The target is the PEP-CTERM sorting domain-containing protein of Pseudoduganella buxea, or possibly one domain of it.

Target sequence: MLKQLIVVGALGACTLAHAEVKDLQVVFKGFINERTNTFDPNGRLQAFFSVDDLNNDGSYSLDEVVYFQAGSIYGTGCGDDYPVFTCLSSFSYTPGSAPIFQAEYAVHDEMFYRSESWNTGVSYSNSFSSMWGNSYYYGYRWTAETQTYVLSATAAVPEPEQYAMLGLGLAGLLAFSRRKRG

Starting minibinder sequence: QKRKFDDPFEFLAFQIAQGVRNLIQMRGIELKATEDEVIDFVYDNLDEYIKLDWDEIADKVLKKFNN

This is the structural model for those sequences.
Amino acid sequence: MLKQLIVVGALGACTLAHAEVKDLQVVFKGFINERTNTFDPNGRLQAFFSVDDLNNDGSYSLDEVVYFQAGSIYGTGCGDDYPVFTCLSSFSYTPGSAPIFQAEYAVHDEMFYRSESWNTGVSYSNSFSSMWGNSYYYGYRWTAETQTYVLSATAAVPEPEQYAMLGLGLAGLLAFSRRKRG
Amino acid sequence: QKRKFDDPFEFLAFQIAQGVRNLIQMRGIELKATEDEVIDFVYDNLDEYIKLDWDEIADKVLKKFNN
């Protein structure tokens, strides 16, 4: 069973930005690196999601996710836009517990194939192969030592030097849709 | 995905760049380059990289932009 240290999203959460939609970031830290088969305490994954606050039962399901971004996956549905397939196929989040989701991104191009797979609590992977014989695989496996932090999108992030996830100085994301075009 | 690519090698470079940026992020490193800069870098050097693994590409990207 997945065991995680969950930082309550109360860090800076006293400013629930607005009552009806909650904007959240999850950071997972500490993984077995599948390329080395060794534990990397600095290995991290993150996702951003927004949930509709109108659900007052204290948990959020897939139908309540109004924004989702993790790695190459943007959006809350499943669909093909040849040559790309993307899908958020399951999602569950109860405050105080780790968000659980499954998501997939795949590119079936004539010259190459690429896929990215999220199965939180189990594994993350990315694979690539090309008509020239290139192939590459990387991924992380969750362990009992994998930590989970859930933060309000307006809160200070656990990785203060990283632009990648959030806020503004971390341009190139994602929550701003096209990051660099602004 | 949000860009149309007339050149199929530019689309390949885009996909490699996405994977490389994800890998750099997984290492906990803030990349100072924009998405478009990474795509262009991969595209301009694609013939050198077809046989390179993505860890090697990620290291070269960091050298170019974070130094």

All structures and binding outcomes described here are computational predictions, not measurements.

The first candidate changes the binder's alanine 33 to valine. Ala33 lies in a loop and makes no persistent contact with the target. With this mutation applied, binding is presumably maintained, and the starting design remains the baseline. Val33 does not engage the target either. Elsewhere, binder Gln15 gains packing against target Tyr105, while binder Gln25 loses packing against target Gln46. A small change so far from the contact surface probably has little to act on.

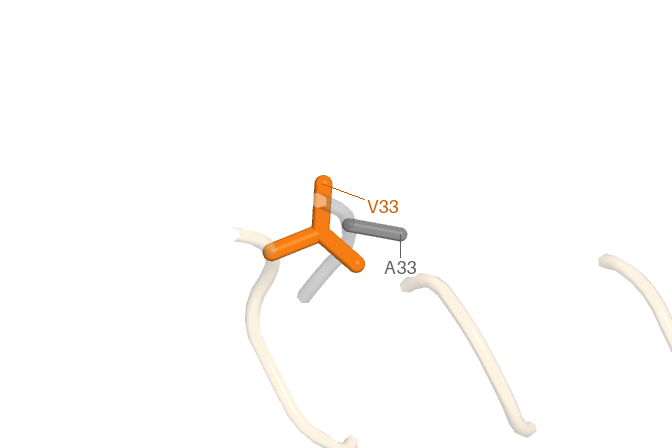
Alanine 33 to valine, with no target residue near enough to draw; close-ups show the old side chain in gray, the new one in orange and target residues in blue. These views use one predicted model apiece and draw its polar contacts as dashes; the discussion ignores those that don't recur across predictions.

The next candidate combines glutamine 15 to proline with methionine 26 to leucine, both in the binder's first helix. Gln15 hydrogen-bonds to target Tyr105 and Arg114 and packs against Val107, Phe112 and Arg114. Met26 lies against target Leu45, Tyr124, Tyr138 and Tyr140, and its backbone hydrogen-bonds to Tyr140 and the backbone of Arg44. With these mutations, predicted affinity falls sharply. No reliable binding pose emerges. Proline cannot reproduce glutamine's hydrogen bonds and tends to disrupt helices, while branched leucine may fit poorly where methionine lies extended. Either could be responsible.

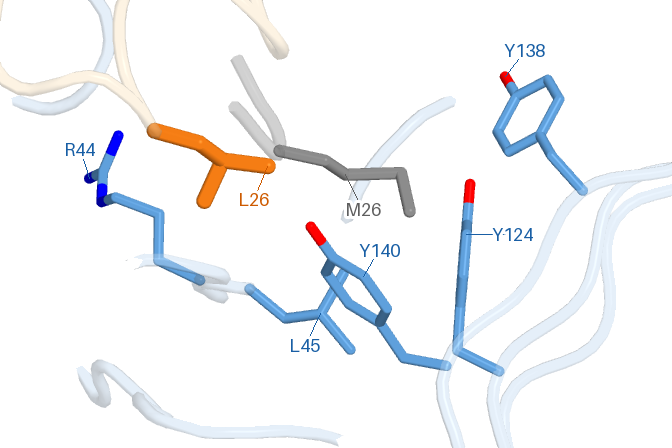
Methionine 26 to leucine, overlaid on the baseline pose, with target Arg44, Leu45, Tyr124, Tyr138 and Tyr140.

Methionine 26 to histidine, made alone, replaces the binder side chain that rests on the target's Leu45 and neighboring tyrosines. This mutation seems to diminish predicted affinity greatly. The complex cannot be modelled with confidence, and here the loss traces to one position. Histidine is rigid and polar, so the site likely favors a slender, flexible, hydrophobic chain, a preference that would also count against leucine.

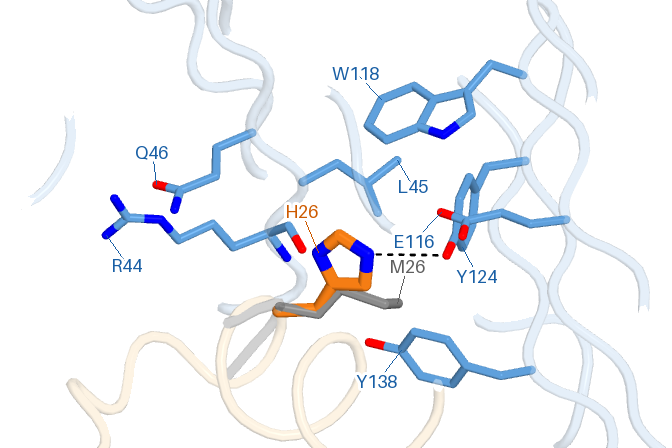
Methionine 26 to histidine, with nearby target residues including Leu45, Trp118, Tyr124 and Tyr138.

Arginine 21 to glutamine is paired with asparagine 22 to aspartate in the first helix. Binder Arg21 has no lasting target contact, whereas Asn22 hydrogen-bonds to target Ser72 and Glu116. As long as this pair is included, the binder is expected to underperform the baseline. Its position on the target becomes uncertain. Aspartate lacks asparagine's hydrogen-bond donor and would put a negative charge beside Glu116, a plausible cause, although losing the arginine may also contribute.

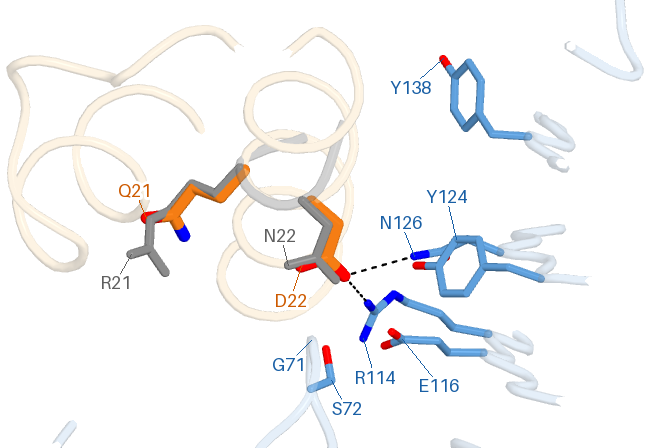
Asparagine 22 to aspartate and arginine 21 to glutamine, with target residues including Ser72, Arg114 and Glu116.

Another candidate changes only glutamine 15 to tryptophan, replacing the binder's hydrogen-bonding partner for target Tyr105 and Arg114. With this mutation applied, binding is presumably much reduced. No dependable pose is found. The large indole ring probably cannot fit beside target Val107 and Phe112 while keeping the polar contacts of the amide, which proline would also forfeit.

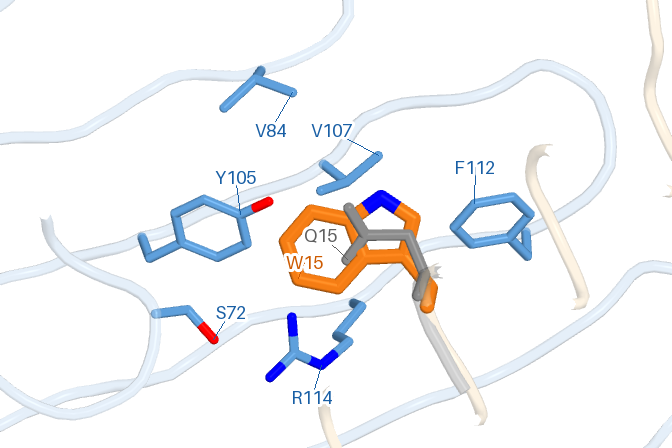
Glutamine 15 to tryptophan, overlaid on the baseline pose, with target residues including Tyr105, Val107, Phe112 and Arg114.

Glutamine 25 to histidine is tested together with aspartate 53 to leucine. Gln25, in the binder's first helix, hydrogen-bonds to and rests against target Gln46, while Asp53, in a binder loop, only grazes target Tyr136. With these mutations, the computed affinity drops steeply. The binder has no well-defined placement. Histidine may be unable to match glutamine's reach toward Gln46, and leucine may be ill suited to a loop position that held a charge, but the two effects cannot be separated.

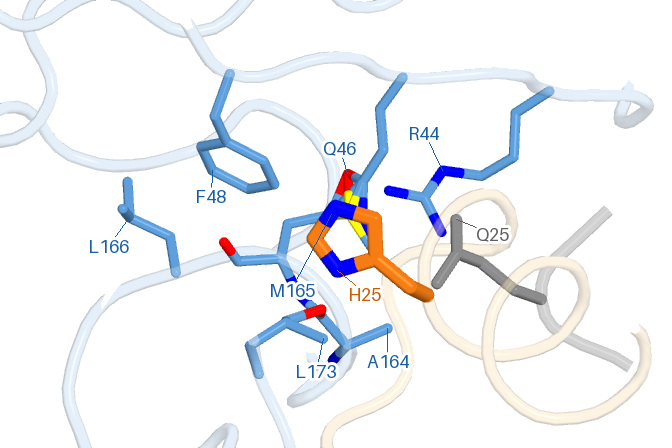
Glutamine 25 to histidine, overlaid on the baseline pose, with target residues including Arg44, Gln46 and Phe48.

The following candidate carries glutamine 15 to tyrosine and glycine 19 to phenylalanine. Binder Gln15 bonds to target Tyr105 and Arg114, and Gly19, one helical turn away, makes a backbone hydrogen bond to target Tyr138. The combination seems to weaken predicted binding severely. It yields no trustworthy model of the complex. Glycine likely lets the helix lie close to the target, leaving little room for a ring, and tyrosine again removes the amide at position 15. Either change might suffice.

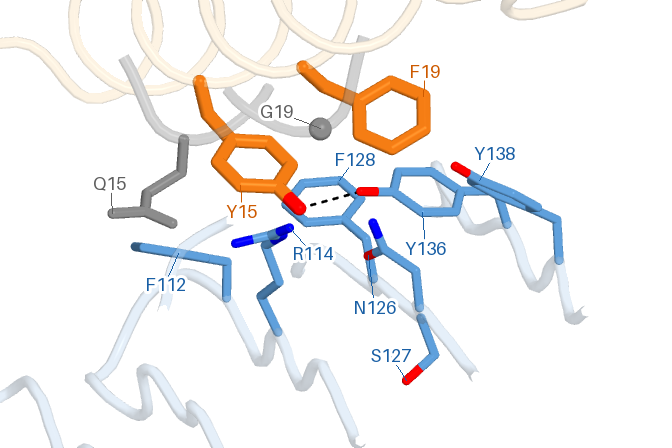
Glutamine 15 to tyrosine and glycine 19 to phenylalanine, with target residues including Phe112, Arg114, Asn126, Phe128 and Tyr138.

Glutamine 18 to aspartate alters a residue of the first helix that makes only glancing contact with target Ser72 and Arg114. As long as this mutation is included, the binder is predicted to outbind the baseline. Asp18 hydrogen-bonds to Ser72, packs against Arg114 and forms a salt bridge with it. The short, charged side chain appears to turn a loose approach into a complementary pairing. This candidate becomes the baseline.

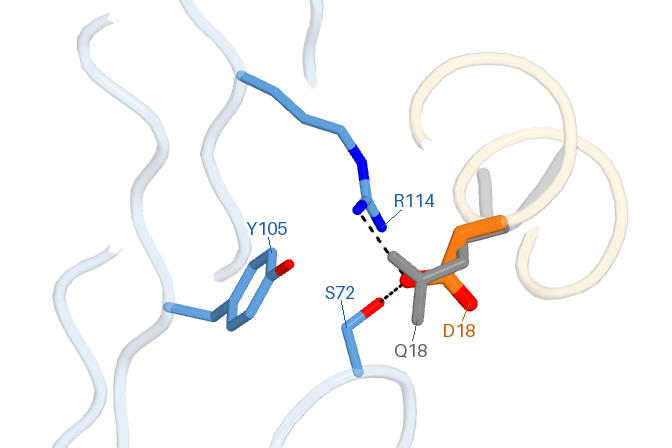
Glutamine 18 to aspartate, with target Ser72, Tyr105 and Arg114.

Lysine 2 to glutamine affects the binder's N-terminal loop, where Lys2 packs against target Asp81 and forms a salt bridge with it. With this mutation applied, binding is presumably about the same, and the baseline is kept. Gln2 merely brushes target Asp81, Tyr82 and Pro83. The lost salt bridge probably contributes little, as is common for exposed ion pairs on flexible chain ends.

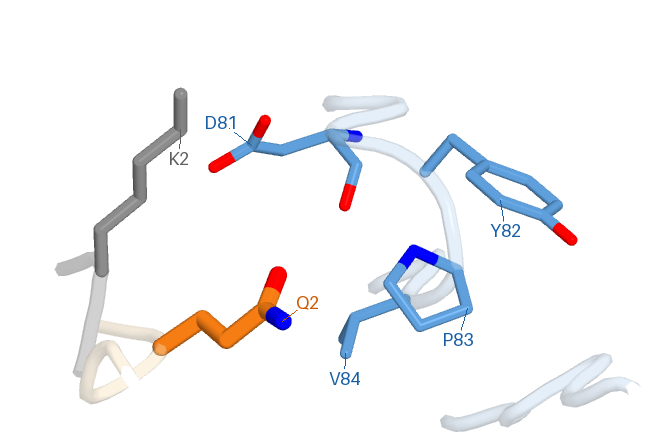
Lysine 2 to glutamine, with target Asp81, Tyr82, Pro83 and Val84.

The next candidate joins arginine 27 to methionine with tyrosine 49 to arginine. Arg27, in the binder's first helix, lightly contacts target Asn42 and Tyr140, and Tyr49, in the second, makes a backbone hydrogen bond to target Asn134. With these mutations, predicted affinity falls. Neither new residue holds a stable contact, and the binder shifts. Its Leu52 loses packing on target Trp132, and the Gly19 backbone exchanges target Asn126 for Tyr138, while Leu12 and Met26 gain packing on target Met111 and Leu45, respectively. Weaker anchoring near Trp132 and Asn134 may outweigh those gains, though neither mutation can be singled out.

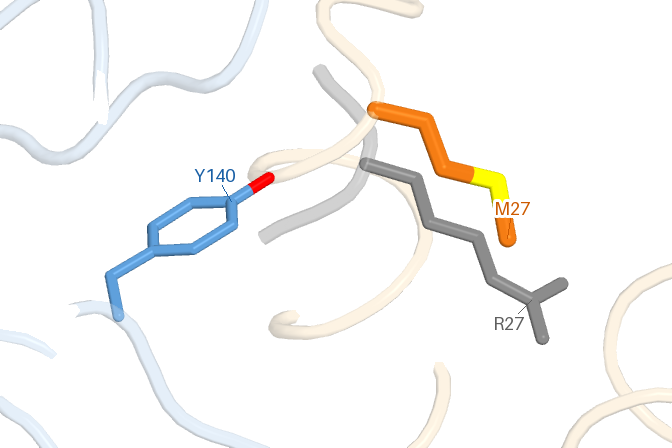
Arginine 27 to methionine, with target Tyr140.

Phenylalanine 11 to asparagine and leucine 12 to phenylalanine alter adjacent residues of the first helix. Phe11 packs against target Pro83, Val107, Asp109 and Phe112, and Leu12 against Phe112, Phe128 and Trp132. Together the mutations seem to diminish predicted affinity drastically. Asn11 scarcely reaches target Phe112, whereas binder Phe12 keeps leucine's partners and adds target Ser130. Binder Gln15 also loses packing on target Arg114, and Gly19 its bond to target Asn126. Loss of the aromatic ring at position 11 is the likelier cause, but crowding at position 12 is not excluded.

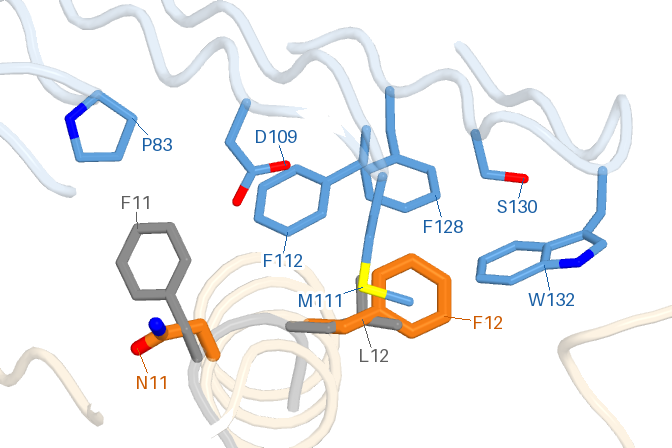
Leucine 12 to phenylalanine and phenylalanine 11 to asparagine, with target residues including Pro83, Phe112, Phe128, Ser130 and Trp132.

Asparagine 22 to phenylalanine replaces a binder residue that, in the baseline, packs against target Gly71 and hydrogen-bonds to Ser72 and Glu116. As long as this mutation is included, the binder is expected to fall far short of the baseline. No convincing pose is obtained. Like aspartate, phenylalanine has no side-chain hydrogen-bond donor, and it adds considerable bulk, which suggests that this site needs a small, neutral, polar group.

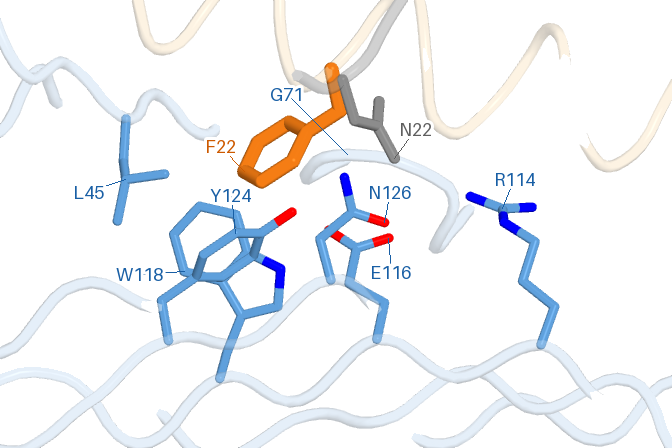
Asparagine 22 to phenylalanine, overlaid on the baseline pose, with target residues including Gly71, Arg114, Glu116 and Tyr124.

Lysine 2 to asparagine is combined with leucine 52 to tyrosine, both in binder loops. Lys2 forms the salt bridge with target Asp81, and Leu52 packs against target Trp132. With these mutations applied, binding is presumably enhanced. Asn2 has no persistent contact and Tyr52 only skims target Asn134, but the pose shifts. Binder Leu12 gains packing on target Met111, and Met26 on target Leu45, while the backbone bond to target Asn134 passes from Tyr49 to Ile50. The packing of Gln15 on target Arg114 and the bond from Gly19 to target Asn126 are lost. Similar changes accompanied the weaker candidate mutated at positions 27 and 49, so the contacts do not readily explain the gain. Both mutations enter the baseline.

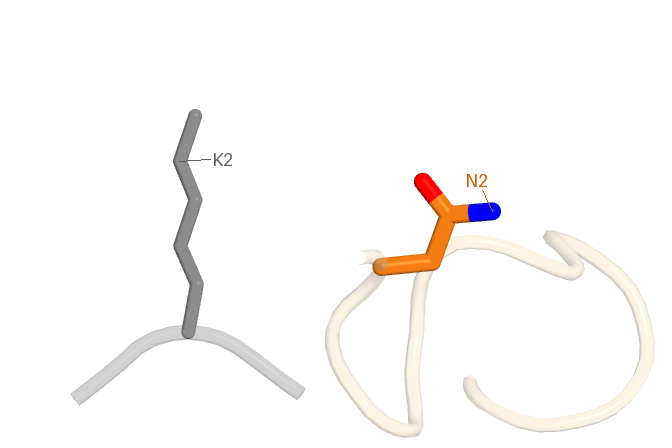
Lysine 2 to asparagine, with the previous binder overlaid on the new pose and no target residue near enough to draw.

Leucine 23 to phenylalanine is tested with glutamine 25 to aspartate in the first helix. Leu23 packs against target Tyr138, and Gln25 packs against and hydrogen-bonds to target Gln46. With these mutations, computed affinity falls markedly. The pose moves, although Phe23 still lies against Tyr138, and Asp25 hydrogen-bonds to Gln46 and adds a salt bridge and a backbone hydrogen bond with target Arg44. These favorable-looking contacts do not account for the loss. The larger ring or the shorter, charged side chain may seat the helix less well.

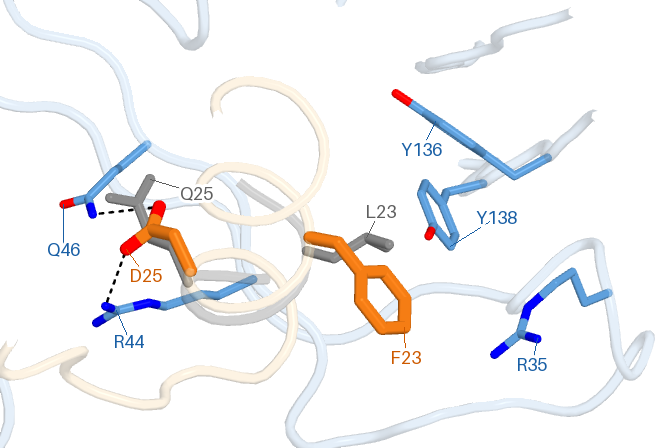
Glutamine 25 to aspartate and leucine 23 to phenylalanine, with target Arg35, Arg44, Gln46, Tyr136 and Tyr138.

Asparagine 2 to glutamine is paired with isoleucine 16 to valine. Binder Asn2 has no stable target contact, and Ile16, in the first helix, makes marginal contact with target Phe128. The pair seems to enhance predicted affinity. Gln2 remains unengaged, while Val16 packs against Phe128. Binder Asp53 gains a backbone hydrogen bond to target Tyr136, and Asp55 gains both a backbone bond and packing with target Tyr138. The smaller valine may let the binder settle closer, although it is not tested alone. Both mutations are carried forward.

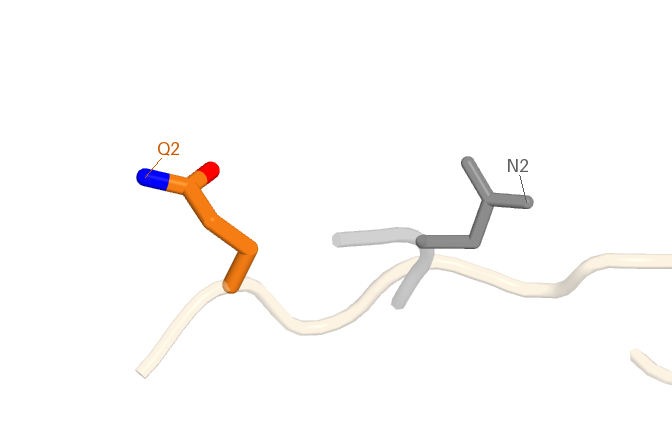
Asparagine 2 to glutamine, with the previous binder overlaid on the new pose and no target residue near enough to draw.

This last candidate is the best overall, with a confidently modelled interface and much stronger predicted binding than the starting design. It carries lysine 2 to glutamine, isoleucine 16 to valine, glutamine 18 to aspartate and leucine 52 to tyrosine.

Final sequence: QQRKFDDPFEFLAFQVADGVRNLIQMRGIELKATEDEVIDFVYDNLDEYIKYDWDEIADKVLKKFNN

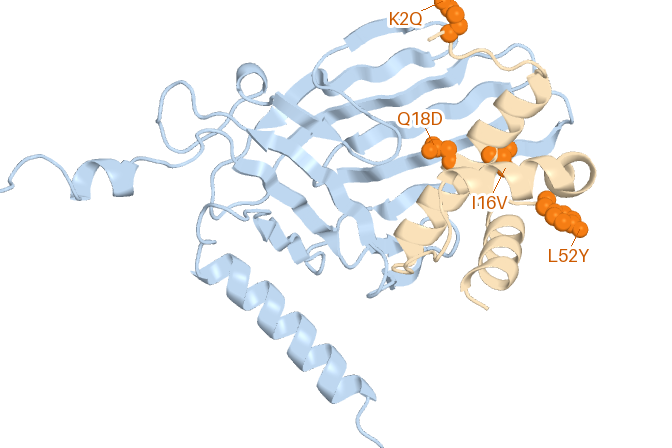
The complete final complex, with the target in pale blue, the binder in pale orange and side chains that differ from the starting design as orange spheres.

The predictions favor a binder whose first helix presents hydrophobic groups at both ends of its contact surface and compact polar groups between them. At one end, binder Phe9, Phe11, Leu12 and Val16 cover target Val107, Met111, Phe112, Phe128 and Trp132. At the other, Leu23 meets target Tyr138, Gln25 meets Gln46, and a flexible Met26 lies against Leu45, Tyr124 and Tyr140. In between, the preferred residues are glutamine at 15 for target Tyr105 and Arg114, aspartate at 18 for Ser72 and Arg114, probably glycine at 19, and asparagine at 22 for Gly71 and Ser72.

A second contact region uses binder Ile50 and Trp54 to pack on target aromatics, Asp53 and Asp55 to pair with target Arg35, and the backbone of this stretch to bond with target Asn134, Tyr136 and Tyr138. Positions 2 and 33 appear tolerant of the small changes tried. The predictions most clearly disfavor tryptophan at 15, phenylalanine at 22 and histidine at 26. Paired mutations also caution against proline or tyrosine at 15, bulk at 19, negative charge at 22, and replacing Phe11 or Gln25, even when the replacement offers a new salt bridge.